# Designing a minibinder against a DUF116 protein

The target is a DUF116 domain-containing protein from unclassified Elusimicrobiota, and the chain used here may be a single domain of it.

Target sequence: MDNKKYTIEKNKKYFEKFAKIPASKKIIFVPQCLRNIKKCKAKELGSYYLCVECGGCKIAKIVKMAKENGFMGLRILKGGSIVKKMVKELNPGAILGVACYFEGTQGIKICEKNKIPVYFYPLSKDGCEDTDVDLDNLTKLIKF

The binder is a helical miniprotein of 78 residues.

Starting sequence: GPSDFPEQMIAQLDRLDELARRRGLTLTQSEKRRIFLANVAVSKGRLDEYRRAKASLSGDRAALLEEFAAVMAEIAAQ

Predicted structure:
């Protein structure tokens, strides 16, 4: 099964559980490839970054939306394998995961093993190199 | 594009917003969530959950839920 089909099926499976978790218990994971590496002032904390809303890329807009809607926060992950560490450290009630389909599939499997509802949102371009994200639909999910 | 994302859910949210707008209703986020999830419940055969959700809504929001659920059921039947 290709990764896209897998993520669509899992989103259908987990949407209700994800939606019922309060925003204050939801964390957003975004990939480091969305960073504007030349301008990004995010604070590096080993395996992830914390966005400081410098405005150099779309991540600042996602952080603003997360704050406005009462989310736990946002973490910029260096890779999909880091999801396990973040789950252990943050103990979130649910995860909104932004990634390419390959890393998203990995993250969903980790969330399943840890019994954490996850909703996956794909990047708008193939792969993680020179990639982007569609904020309009992501906003609808965050505000839900 | 629509095929790259769980477009079914986003399209359903857009349709709920459209139906609310046609009725002159401005939904709170809580109302939108309750109506959307009640439709998910009935689509999976959980009628008791749907009925409880409908009973918790004001008359115009309950009517919106009924219309939304009927439209979603008609689309699913195609």
């Amino acid at each position: 099964m290709d990764n896209k089909k897998y993520t669509i099926e899992k989103n259908k499976k987990y949407f209700e559980k994800f939606a019922k978790i309060p925003a204050s218990k939801k964390i957003i994971f975004v990939p480091q490839c969305l960073r504007n590496i030349k301008k990004c002032k995010a604070k590096e904390l080993g395996s992830y970054y914390l966005c400081v809303e410098c405005g150099g890329c779309k991540i600042a807009k996602i952080v603003k939306m997360a704050k406005e809607n009462g989310f736990m926060g946002l973490r910029i992950l260096k890779g999909g394998s880091i999801v396990k560490k973040m789950v252990k450290e943050l103990n979130p009630g649910a995860i909104l995961g932004v990634a390419c389909y390959f890393e998203g599939t990995q993250g969903i499997k980790i969330c399943e093993k840890n019994k954490i509802p996850v909703y996956f949102y794909p990047l708008s371009k193939d792969g993680c190199e020179d990639t982007d994200v569609d904020l309009d639909n992501l906003t609808k999910l965050i505000k839900f | 594009g629509p095929s790259d994302f769980p477009e079914q859910m986003i399209a359903q949210l857009d349709r709920l917003d459209e139906l609310a707008r046609r009725r002159g209703l401005t939904l709170t986020q809580s109302e939108k969530r309750r109506i959307f999830l009640a439709n998910v419940a009935v689509s999976k055969g959980r009628l008791d959950e749907y009925r409880r959700a409908k009973a918790s809504l004001s008359g115009d929001r309950a009517a919106l839920l009924e219309e939304f659920a009927a439209v979603m059921a008609e689309i699913a039947a195609q």

The site on the target spans helices, strands and loops. It offers nonpolar and aromatic surface at F15, A19, Y119, L141 and F144, the last residue of the chain. Its polar and charged residues include E16, K20, N137 and K140.

All structures and binding effects here are predictions, not measurements, and may be mistaken. Each design adds a mutation to the running best, which at first is the starting sequence.

## Design 1: L37Y

Problem: What happens when L37, in the binder's second helix, becomes a tyrosine?

Solution: L37Y comes out far behind in the prediction and is dropped. The leucine rests against target F15 and A19, whereas the tyrosine variant cannot be placed on the target with confidence. A rigid ring with a polar tip may fit poorly on this nonpolar patch.

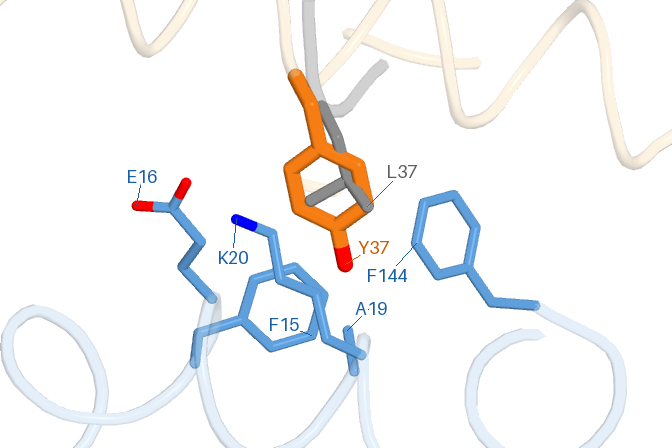
L37Y, with the old side chain in gray, the new one in orange, and target F15, E16, A19, K20 and F144 in blue. Only one of the repeated predictions is pictured each time, with dashes for its possible hydrogen bonds; the text counts only contacts that most of the models share.

## Design 2: D4H

Problem: D4 lies in the binder's opening loop. How does histidine compare with this acidic residue?

Solution: D4H is computed to be about neutral, so the running best stays. Aspartate forms a salt bridge with target K4, while histidine leans on target I8 instead. Either the new contact compensates, or the salt bridge is worth little, as is common for exposed charge pairs.

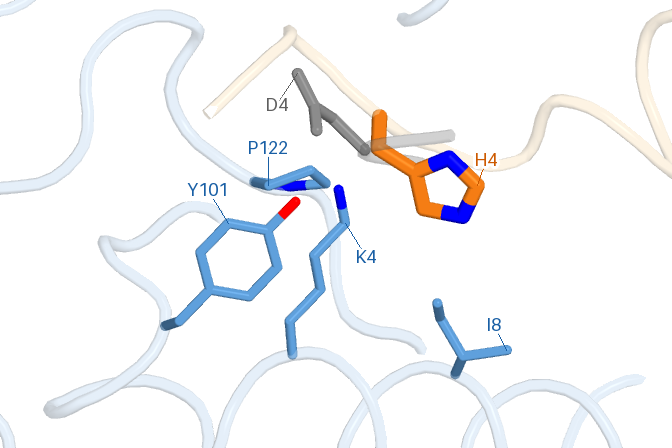
D4H beside target K4, I8, Y101 and P122.

## Design 3: Q8W

Problem: What does a large aromatic tryptophan do in place of Q8, in the binder's first helix?

Solution: Q8W comes out roughly level in the prediction and is not kept. Glutamine has no lasting contact with the target. Tryptophan reaches target K12 and F15, and binder M9 gains contact with target F144. Touching more of the target does not by itself improve a design.

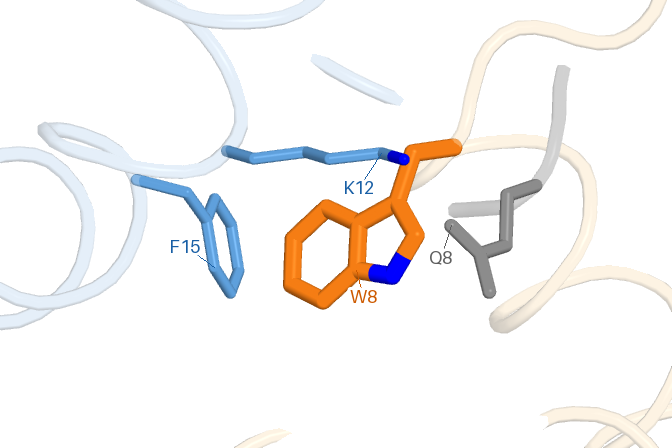
Q8W with target K12 and F15.

## Design 4: L37I

Problem: Does it matter if binder L37, in the second helix, becomes its isomer isoleucine?

Solution: The L37I design is less likely to bind, by the model, and leucine stays. Its contacts with target F15 and A19 give way to an uncertain binding arrangement. Isoleucine is similarly greasy but branches closer to the backbone, which suggests that shape matters here.

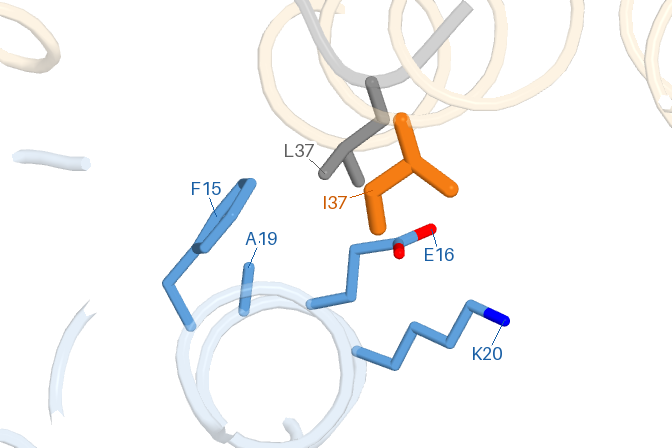
L37I near target F15, E16, A19 and K20.

## Design 5: F36W

Problem: What follows from enlarging F36, in the binder's second helix, to tryptophan?

Solution: F36W leaves the design about as likely to bind, by the model, and is not adopted. Phenylalanine touches target F15 and F144, while tryptophan keeps only F15. The binder shifts, losing the salt bridges from its D4 to target K4 and from its D14 to target K140. The contacts do not explain why these losses cost so little.

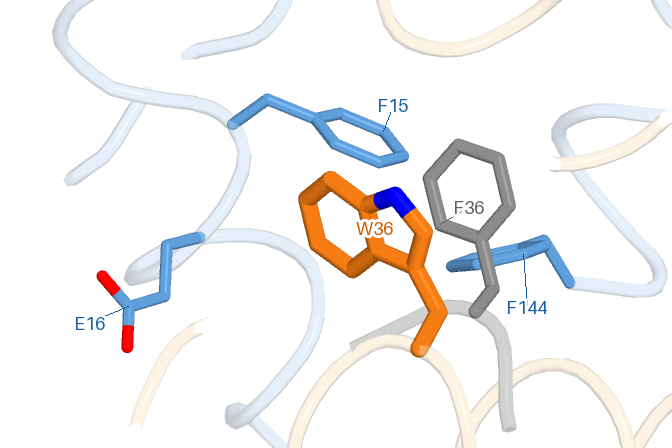
F36W alongside target F15, E16 and F144.

## Design 6: R46V

Problem: R46 sits in the loop after the binder's second helix. How does a short, uncharged valine fare there?

Solution: R46V is computed to be unfavorable, so arginine remains. It forms a salt bridge with target E16, and with valine the model finds no reliable placement for the binder. Binder E49 also lies near target E16, so arginine may both attract the target and offset repulsion between those acids.

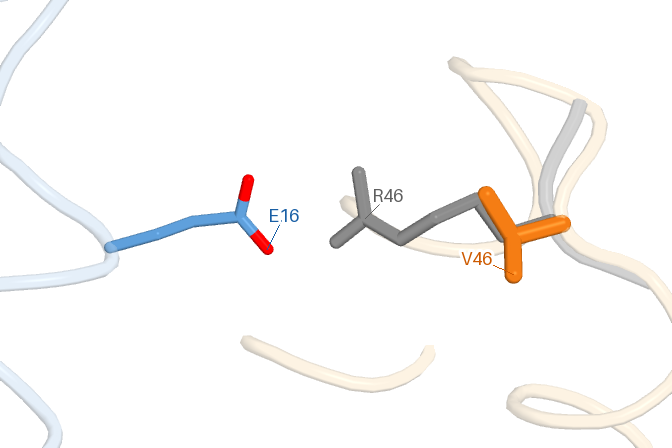
R46V and target E16, with the variant laid onto the earlier design's pose.

## Design 7: R33E

Problem: What is the effect of reversing the charge of R33, in the binder's second helix, with glutamate?

Solution: R33E comes out behind in the prediction and is discarded. Arginine lies against target F144 and hydrogen-bonds to its backbone, while the variant has no dependable docked position. Because F144 ends the chain shown, its terminal carboxylate plausibly welcomes arginine and repels glutamate.

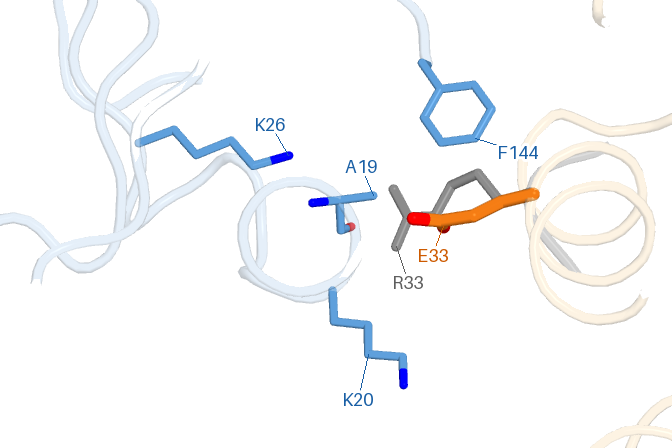
R33E overlaid on the earlier design's pose, with target A19, K20, K26 and F144.

## Design 8: F5I

Problem: How does the design respond when F5, in the binder's opening loop, becomes isoleucine?

Solution: F5I is computed to make little difference, and the running best is unchanged. Phenylalanine sits against target Y119. Isoleucine keeps that contact and also meets target I8, N11 and K12, so an aromatic ring seems dispensable at this position.

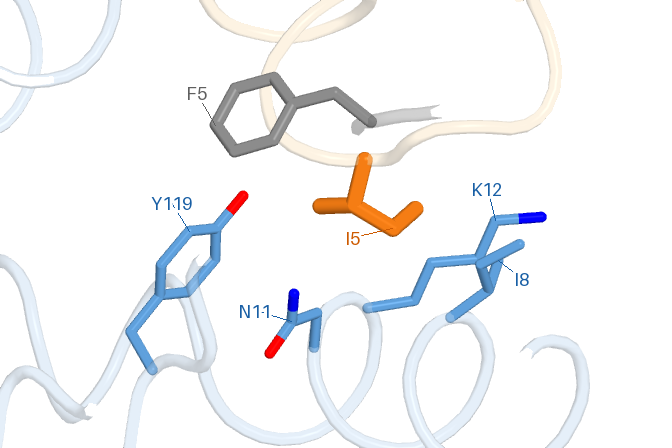
F5I with target I8, N11, K12 and Y119, the old binder laid onto the new pose.

## Design 9: E7Y

Problem: What comes of exchanging E7, just before the binder's first helix, for tyrosine?

Solution: E7Y is computed to be favorable and joins the running best. Glutamate has no consistent partner on the target, whereas tyrosine settles against target N137. The gain may come from the ring covering that surface, from removing a negative charge, or from both.

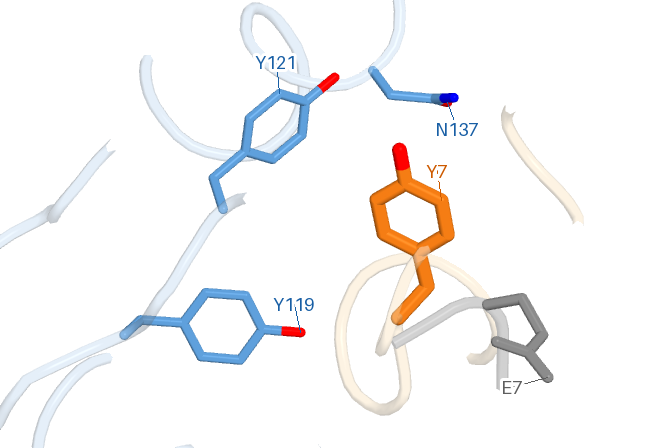
E7Y near target Y119, Y121 and N137.

## Design 10: I10P

Problem: With E7Y in place, what does proline do at I10, early in the binder's first helix?

Solution: I10P comes out ahead in the prediction and is carried forward. In the E7Y design, isoleucine touches only target N137. Proline meets target N137, K140 and L141, as isoleucine does in the starting design. Proline often disrupts helices but is tolerated in their first turn, where its compact ring may hold the backbone in a shape that suits this surface.

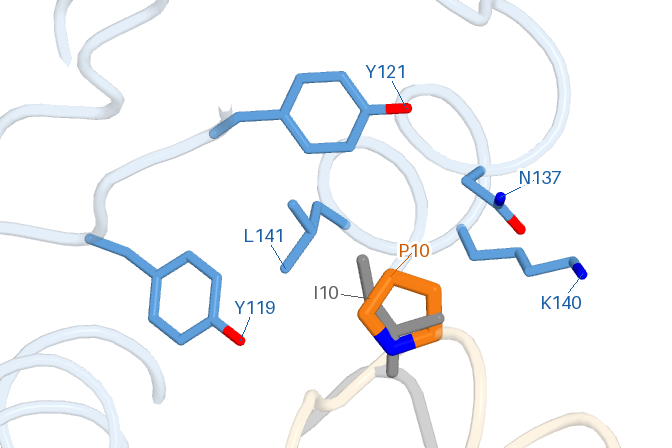
I10P among target Y119, Y121, N137, K140 and L141.

## Design 11: Q8V

Problem: On the E7Y/I10P binder, how does valine compare with Q8 in the first helix?

Solution: Q8V makes the design less likely to bind, by the model, so glutamine stays. It only grazes target I8 and Y119, and valine makes no persistent contact. So small a loss hardly explains the result. Valine's low preference for helices may contribute, which would fit the earlier tolerance of tryptophan.

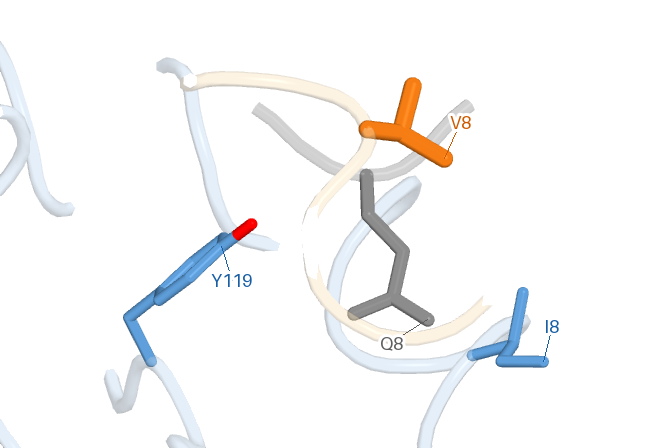
Q8V with target I8 and Y119.

## Design 12: L13V

Problem: What happens when L13, in the binder's first helix, is shortened to valine?

Solution: The prediction puts L13V behind, and it is set aside. Leucine reaches target F144, while valine contacts target K140 instead. The longer side chain is probably needed to span the gap to the aromatic residue.

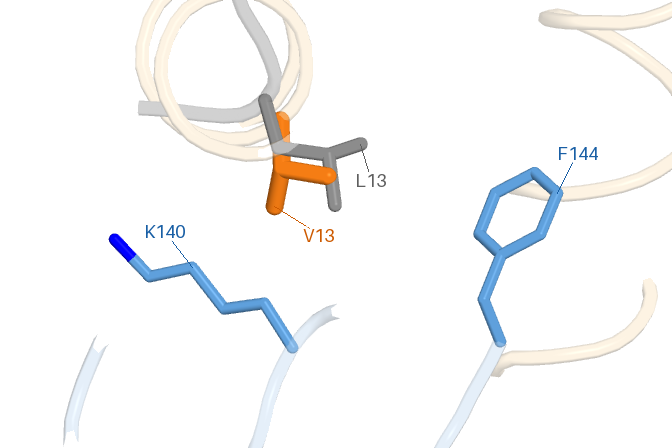
L13V beside target K140 and F144.

## Design 13: P10N

Problem: How does a polar asparagine fare in place of P10 in the binder's first helix?

Solution: P10N is computed to be strongly unfavorable, so proline is retained. Asparagine touches target N137 and hydrogen-bonds to it, but gives up proline's contacts with target K140 and L141. Binder R33 also ends up near the like-charged target K26. The hydrogen bond apparently cannot repay the loss of nonpolar packing and backbone rigidity.

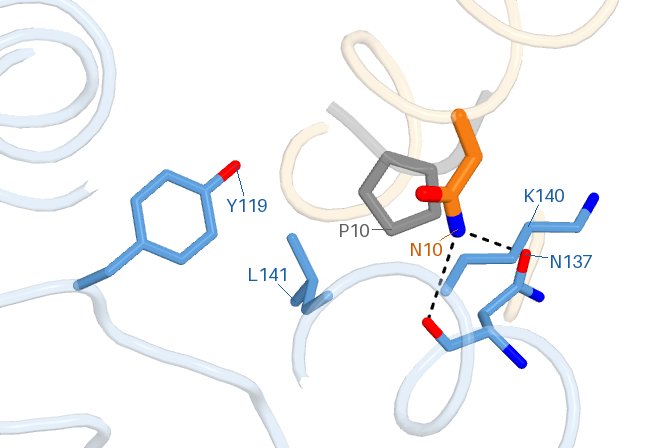
P10N with target Y119, N137, K140 and L141.

## Design 14: L37W

Problem: What does tryptophan, the largest side chain, do at L37 in the binder's second helix?

Solution: L37W comes out behind in the prediction and is not kept. In the running best, leucine contacts target F15 and F144, and tryptophan adds target E16, A19 and K20. However, binder Q29 and R33 lose their hydrogen bonds to the backbones of target K143 and A19, respectively, and binder V40 parts from target E16. The bulk seems to displace its neighbors. Together with L37Y and L37I, this points to a space suited to leucine's shape.

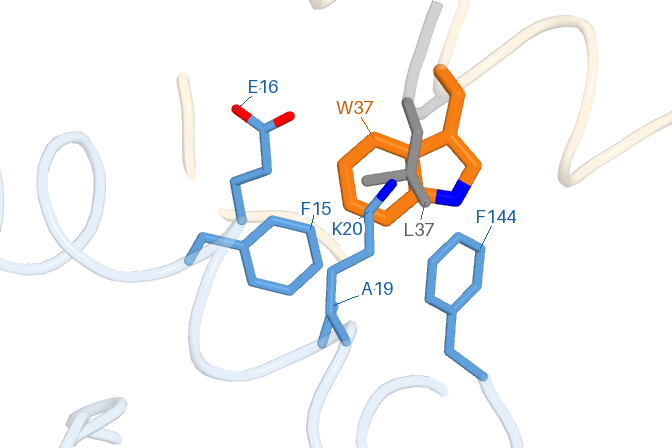
L37W amid target F15, E16, A19, K20 and F144.

## Design 15: Q29R

Problem: What results when Q29, in the binder's second helix, becomes a longer, positively charged arginine?

Solution: With Q29R the design is more likely to bind, by the model, and it becomes the running best. Glutamine hydrogen-bonds to the backbone of target K143. Arginine keeps that bond, extends it to the backbone of target F144 and lies against that residue. Binder M9 also gains contact with target Y119, as do binder L13 and D14 with target K140. A positive group probably suits the target's negative chain end, as R33E also suggests.

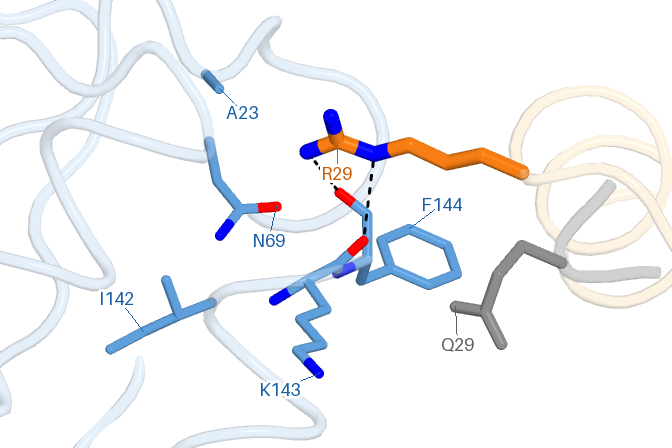
Q29R near target A23, N69, I142, K143 and F144.

## Design 16: D17E

Problem: Does lengthening D17, in the binder's first helix, to glutamate change anything?

Solution: D17E comes out about even in the prediction, and aspartate stays. Neither acid holds a contact with the target. Elsewhere, binder P10, R33 and L37 gain contacts while binder F5, M9 and L13 lose some, changes that may simply balance.

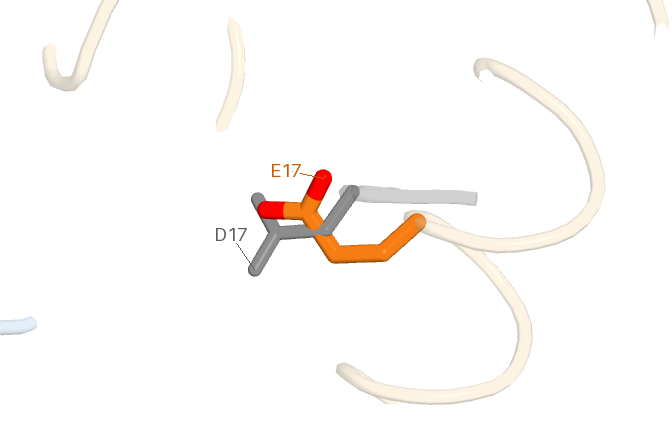
D17E, with no target residue close enough to be drawn.

## The overall best: E7Y/I10P/Q29R

The best design carries E7Y/I10P/Q29R. It comes out far ahead of the start in the prediction, and its interface is modelled with confidence.

Final sequence: GPSDFPYQMPAQLDRLDELARRRGLTLTRSEKRRIFLANVAVSKGRLDEYRRAKASLSGDRAALLEEFAAVMAEIAAQ

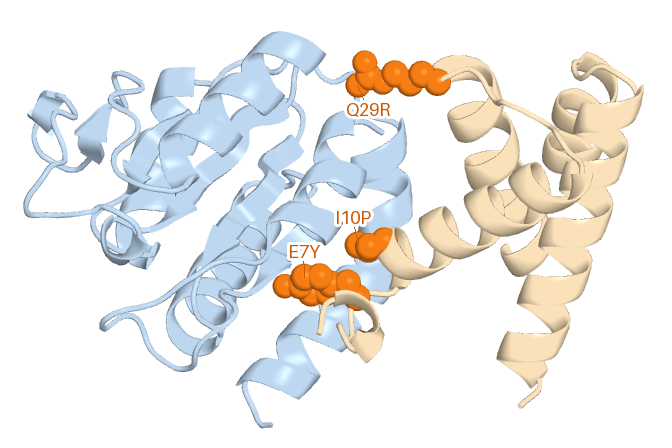
The final complex, with the target in pale blue, the binder in pale orange and the E7Y/I10P/Q29R side chains as orange spheres.

## What this target wants from a binder

The predictions favor a closely fitted nonpolar center, with binder M9, L13, F36 and V40 together covering target F15, Y119, L141 and F144. Among the residues tried, they prefer leucine at binder positions 13 and 37, and proline at position 10 against target N137 and L141. Tyrosine is favored over glutamate at binder position 7, although its contact with target N137 does not persist in the final model.

Around that center, the predictions favor complementary charge: arginines at binder positions 29 and 33 by the target's chain end, and at position 46 facing target E16. Binder D14, K44 and E49 form modelled salt bridges with target K140, E16 and K20, respectively, but no mutation tests them directly.

The predictions disfavor aromatic residues or isoleucine at binder position 37, valine at 8, 13 or 46, asparagine at 10 and glutamate at 33. They are largely indifferent to D4H, F5I, Q8W, D17E and F36W. Overall, they appear to reward side chains whose shape and charge match the site more than those that merely touch more of it.